Redesigning an antibody against a nucleotidyltransferase domain-containing protein

The target is a nucleotidyltransferase domain-containing protein from the FCB group: MIMTTNDRILDMVDKLGDVPDDMQRDLARGVAILKEAGCQQVYVFGSIAEGHVRPDSDIDFAVRGCPAKLFFKLQGRLLVELRRSADLIDLDADPDLAAFLEREAAMIHVD

The starting antibody Fv, with heavy (HC) and light (LC) chains each numbered sequentially: VH: QVQLVESGGGLVKPGGSLRLSCAASGFTFSDYGMTWIRQAPGQGLEWVSYINVFDDVTYYADSVKGRFTISRDNAKNSLFLQMNSLRVEDTAVYYCARYDKQTDSYVWGQGTTVTVSS VL: DIQMTQSPSSLSASVGDRVTITCRASQSILSFLNWYQQKPGKAPKLLIYAASSLASGVPSRFSGSGSGTDFTLTISSLQPEDFATYYCQQSLSYTPITFGQGTRLEIK

All structures and binding effects here are computer predictions, not measurements.

What happens when the starting antibody takes HC V53P, LC S31D and LC A55E?

Prediction: The variant binds more weakly. LC Asp31 makes a salt bridge with target Arg25, but HC Pro53 loses the valine's contact with target Val80, and LC position 55 stays out of the interface. The pose shifts, costing HC Tyr99 its hydrogen bond to Arg25. These losses may outweigh the new charge pair.

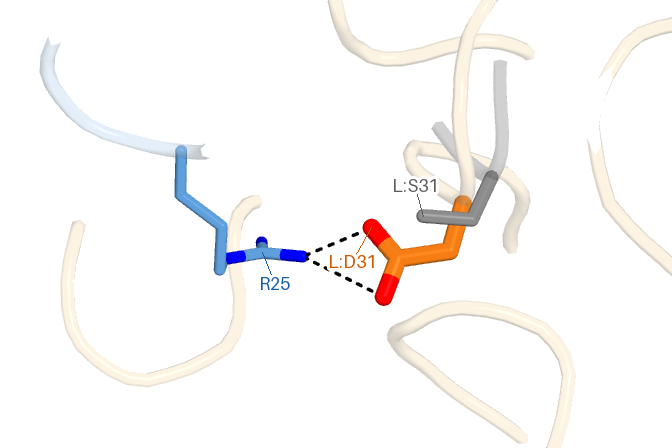
LC S31D beside target Arg25, with the old binder overlaid on the new pose (old side chain gray, new orange, target blue). Here and below, any dashes link polar atoms that lie close in one sampled model; only those that persist from model to model count as bonds in the text.

What does HC V57E do alone?

Prediction: It greatly impairs binding. HC Val57, in CDR-H2, rests against target Arg77, so an acid might seem a natural fit. Yet the variant cannot be placed reliably on the target, leaving the cause unclear.

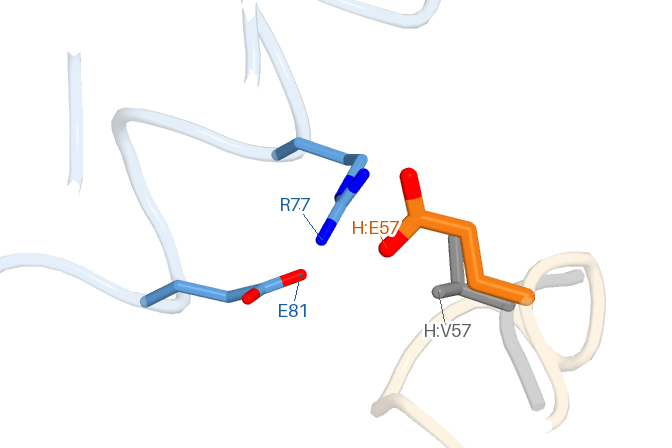
HC V57E near target Arg77 and Glu81, overlaid on the parent's pose.

How do HC F54K, Y99W and K101S fare together?

Prediction: The combination is highly unfavorable, and no dependable pose emerges. In the parent sequence, HC Phe54 lies against target Val80, HC Tyr99 hydrogen-bonds to target Arg25 and Arg29, and HC Lys101 reaches the backbone of target Val80 and Leu82. Losing the ring, the hydroxyl or the long amine could each matter.

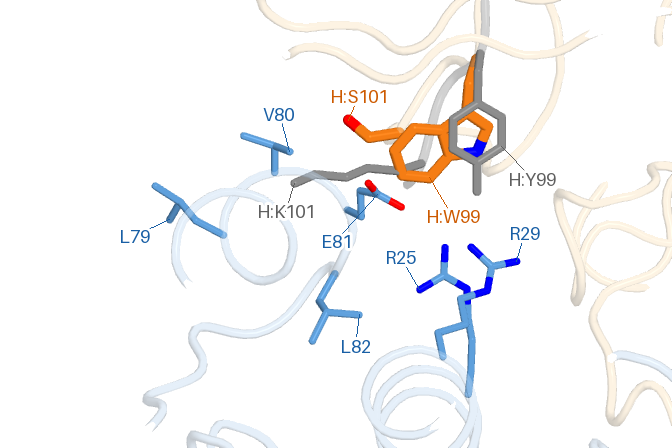
HC K101S and Y99W with target Arg25, Arg29 and Leu79 to Leu82, overlaid on the parent's pose.

What about HC V53A and K101R with LC S91D?

Prediction: This variant binds far more weakly, and its placement is uncertain. Alanine offers target Val80 less nonpolar surface, arginine may not fit the backbone site that lysine occupies, and aspartate adds charge where LC Ser91 binds target Arg29 through its main chain. None can be singled out.

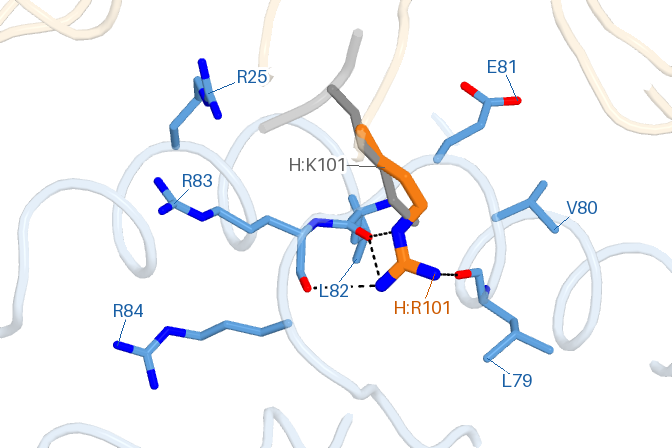
HC K101R with target Arg25 and Leu79 to Arg84.

Next, what comes of HC D56G, LC L30V and LC Y94L?

Prediction: Binding is essentially unchanged, so the parent sequence stays. LC Leu94 gives up the tyrosine's hydrogen bond to target Glu81 but nestles against both Glu81 and Arg29. The shorter LC Val30 loses contact with target Ile9 and Gln24, while HC Gly56 drops a faint touch on target Lys73. The pose shifts, and gains and losses apparently balance.

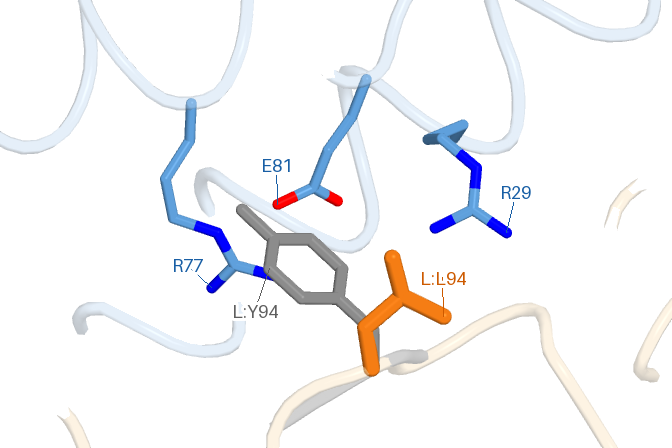
LC Y94L with target Arg29, Arg77 and Glu81, the old binder overlaid on the new pose.

How does HC V57E behave alongside HC F29I and Q102D?

Prediction: The trio improves binding and becomes the parent sequence. HC Glu57 trades the valine's contact with target Arg77 for a salt bridge to target Lys73, and HC Phe54 settles against both. HC Asp102 keeps the backbone hydrogen bond to target Arg83, with a charge that may suit that basic neighbor. HC position 29 makes no lasting contact before or after. Since V57E alone was very unfavorable, any benefit seems to depend on its companions.

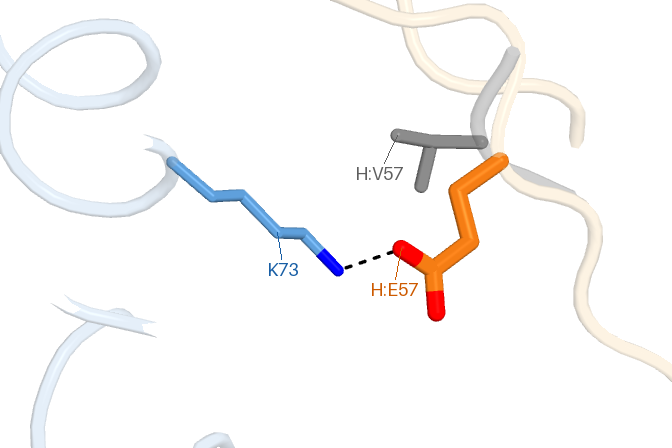
HC V57E beside target Lys73, the old binder overlaid on the new pose.

What follows from HC V53P, HC D56G and LC F32L?

Prediction: Together they impair binding. HC Pro53 maintains contact with target Val80, and HC position 56 is away from the target either way. The visible loss is in CDR-L1, where Phe32 spans target Arg25, Ala28 and Arg29 but leucine reaches only Arg25. A broad aromatic face probably covers this arginine-rich helix better, though the trial does not isolate it.

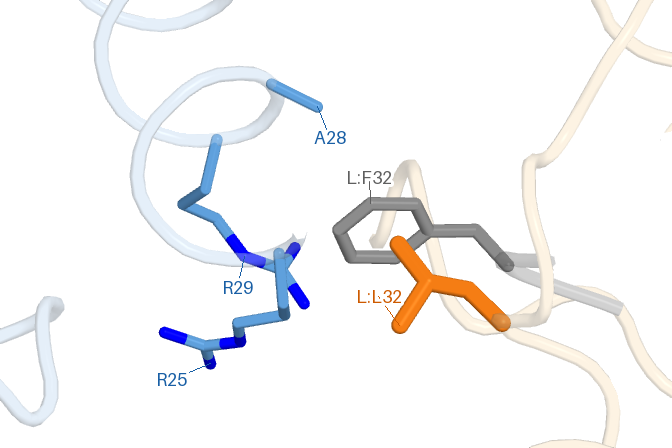
LC F32L with target Arg25, Ala28 and Arg29.

Does LC S91V make a difference?

Prediction: It has no appreciable effect and is not kept. Serine and valine both hydrogen-bond to target Arg29 through the backbone, which likely explains why the hydroxyl is dispensable.

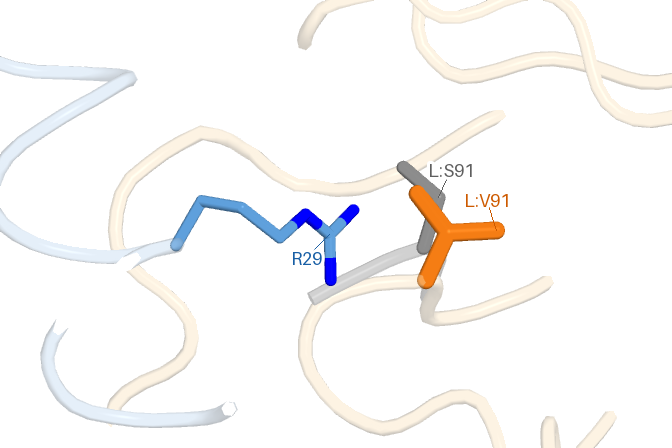
LC S91V beside target Arg29.

What if HC G33L joins HC V53P and LC Y94L?

Prediction: The variant binds more tightly, and all three substitutions enter the parent sequence. HC Leu33 brushes target Val80 and Glu81, which glycine did not reach, and HC Pro53 stays against Val80. LC Leu94 replaces the tyrosine's hydrogen bond to Glu81 with close packing. Around them, HC Tyr50 gains hydrogen bonds to target Arg77 and Glu81, and HC Asn52 switches from Glu81 to the backbone of target Gly76. This rearrangement may explain the gain, since V53P and Y94L brought none in their earlier combinations.

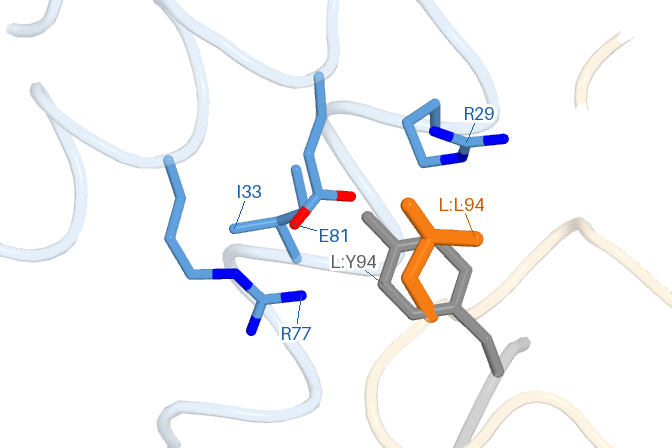
LC Y94L with target Arg29, Ile33, Arg77 and Glu81.

What is the effect of HC D55N?

Prediction: Binding stays about the same, as does the parent sequence. The aspartate only grazes target Phe72, Lys73 and Gly76, whereas neutral asparagine sits firmly against Phe72. However, HC Glu57 loses its salt bridge to Lys73, perhaps canceling the benefit.

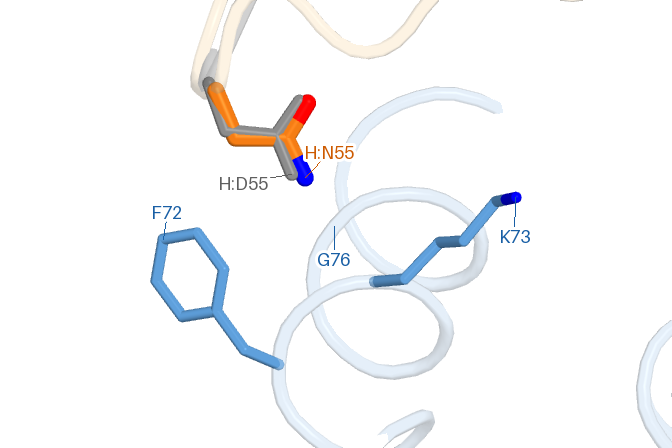
HC D55N with target Phe72, Lys73 and Gly76.

And HC D55N combined with HC K101W and D102S?

Prediction: This set is unfavorable. HC Lys101 hydrogen-bonds to the backbone of target Leu79, Leu82 and the side chain of Arg83, the last through its own main chain. Tryptophan bonds to the Val80 backbone instead, and HC Ser102 merely skims Arg83. The salt bridges from HC Asp104 to Arg83 and HC Glu57 to target Lys73 also disappear. D55N alone was neutral, which points toward the CDR-H3 pair.

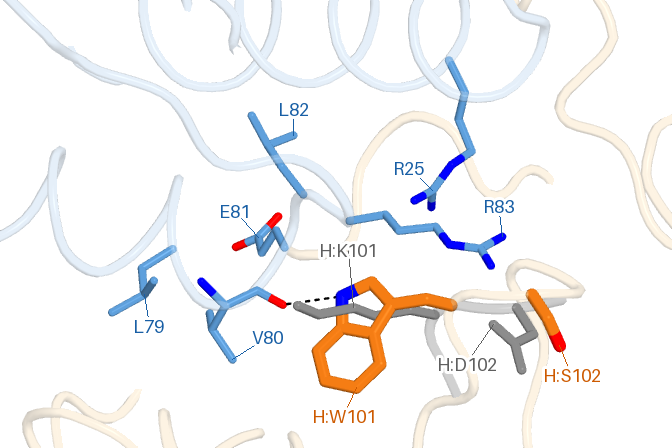
HC K101W and D102S with target Arg25 and Leu79 to Arg83.

Where do HC Y99E, LC S91A and LC L94Y lead?

Prediction: Binding is much weaker. Despite its complementary charge, HC Glu99 hardly reaches target Arg25 and Arg29, both of which the tyrosine hydrogen-bonds. LC Ala91 preserves the backbone bond to Arg29, and LC Tyr94 adds a bond to it, but LC Ser93 lets go of target Glu36. Losing Tyr99 is a plausible cause, although reversing Y94L may contribute.

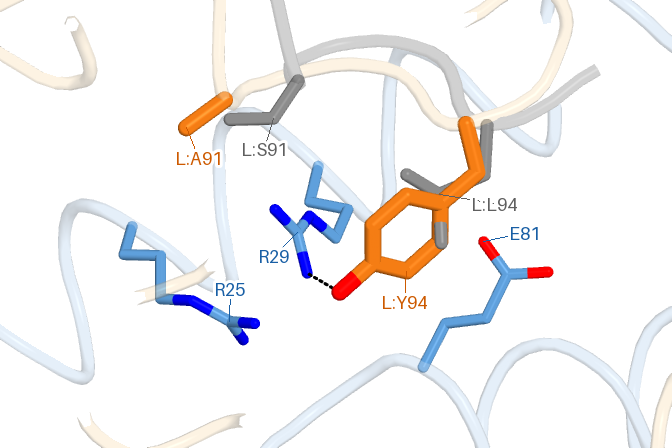
LC L94Y and S91A with target Arg25, Arg29 and Glu81.

How does the antibody respond to HC P53S, LC L92P and LC L94F?

Prediction: They severely impair binding, leaving no trustworthy pose. In the parent sequence, HC Pro53 meets target Val80, LC Leu92 covers target Ala28 and Ala32, and LC Leu94 lies against target Arg29 and Glu81. Serine is less hydrophobic, proline could distort CDR-L3, and phenylalanine is bulkier, but their effects cannot be separated.

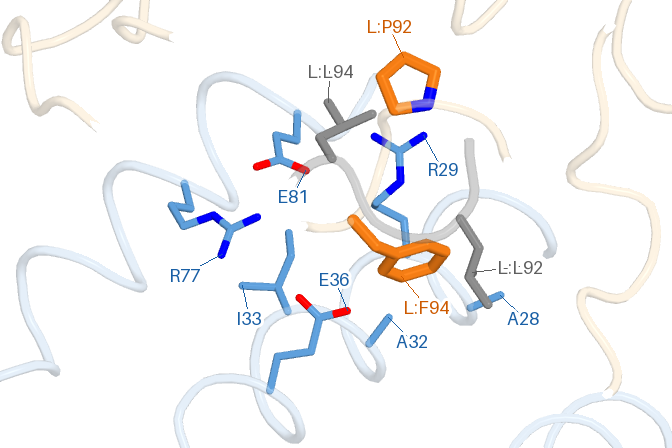
LC L94F and L92P with target residues including Ala28, Arg29, Ala32 and Glu81, overlaid on the parent's pose.

What do HC Y50L, F54W and Y59I do to CDR-H2?

Prediction: The result is strongly unfavorable. HC Trp54 extends the phenylalanine's reach from target Gly76 and Leu79 to Phe72 and Gln75. But HC Leu50 cannot make the tyrosine's hydrogen bonds to target Arg77 and Glu81, HC Ile59 largely withdraws from Arg77, and LC Thr95 loses its bond there too. The larger ring apparently cannot compensate for a loosened hold on Arg77.

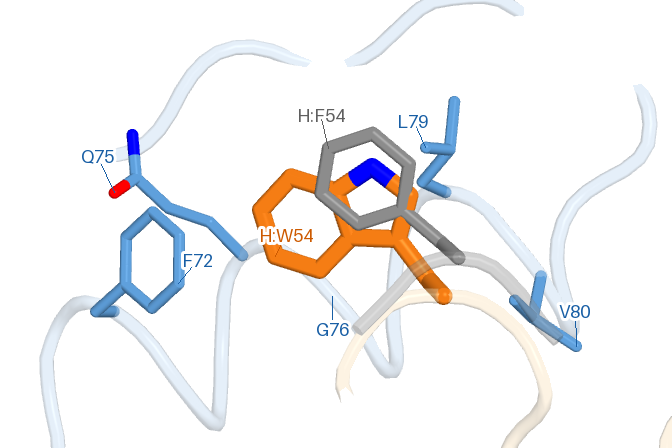
HC F54W with target Phe72, Gln75, Gly76, Leu79 and Val80.

What does LC S31D do by itself?

Prediction: It improves binding and joins the parent sequence. The serine has no stable target contact, whereas aspartate forms a salt bridge with target Arg25. That seems to outweigh losing the links from HC Tyr99 to Arg25, HC Asp104 to target Arg83 and LC Phe32 to target Ala28. The same bridge appeared in the first trial, where the accompanying substitutions or the different parent may have masked its value.

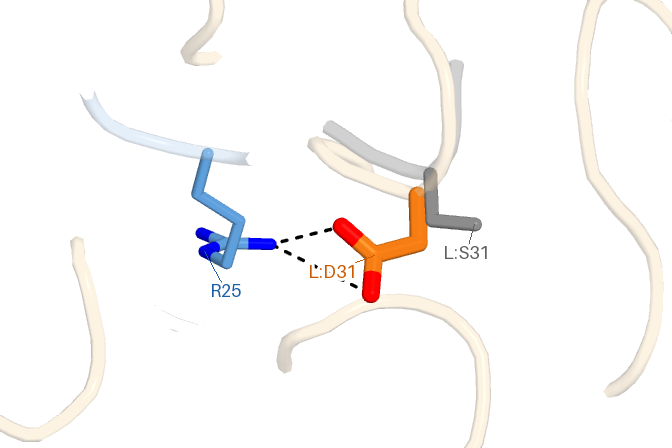
LC S31D beside target Arg25.

What happens with HC Y99D, LC D31Y and LC T95N?

Prediction: The variant binds far more weakly and has no well-defined pose. It removes the LC Asp31 charge paired with target Arg25, shortens the HC Tyr99 side chain that reaches target Arg29, and replaces LC Thr95, which hydrogen-bonds to target Glu36 and Arg77. Any of these could be responsible.

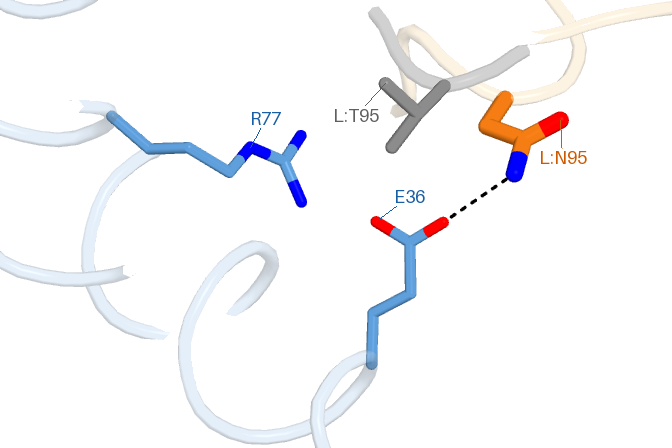
LC T95N with target Glu36 and Arg77.

The best design overall carries HC F29I, G33L, V53P, V57E and Q102D, plus LC S31D and Y94L. It is predicted to bind much more tightly than the starting antibody, with a confidently modeled interface.

Its sequence is: VH: QVQLVESGGGLVKPGGSLRLSCAASGFTISDYLMTWIRQAPGQGLEWVSYINPFDDETYYADSVKGRFTISRDNAKNSLFLQMNSLRVEDTAVYYCARYDKDTDSYVWGQGTTVTVSS VL: DIQMTQSPSSLSASVGDRVTITCRASQSILDFLNWYQQKPGKAPKLLIYAASSLASGVPSRFSGSGSGTDFTLTISSLQPEDFATYYCQQSLSLTPITFGQGTRLEIK

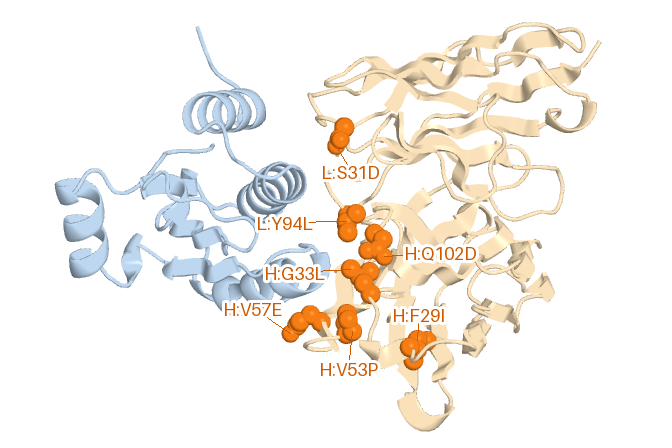
The final complex, with the target pale blue, the binder pale orange and side chains that differ from the start as orange spheres.

So what does this target want? Around its Arg25 and Arg29, the predictions favor acids at LC 31 and HC 104, an aromatic ring at LC 32 and tyrosine at HC 99. LC 91 works through its backbone and accepts serine or valine. Leucines at LC 92 and 94 cover the target's Ala28, Ala32, Arg29 and Glu81.

Along the target's other main helix, the predictions favor tyrosines at HC 50 and 59 and threonine at LC 95 around Arg77, with nonpolar HC Pro53 and Phe54 against Val80 and Leu79. HC Glu57 pairs with target Lys73, but is favorable only in combination. At the helix's end, HC Lys101 bonds to the target backbone and HC Asp102 holds target Arg83 through its main chain.

The predictions argue against replacing HC Tyr99 or Lys101, shrinking LC Phe32, removing the tyrosines around target Arg77, or putting proline at LC 92, although all these warnings come from combined substitutions. They also suggest that a nearby arginine is not reason enough to add an acid: the side chain must reach its partner without displacing something more useful.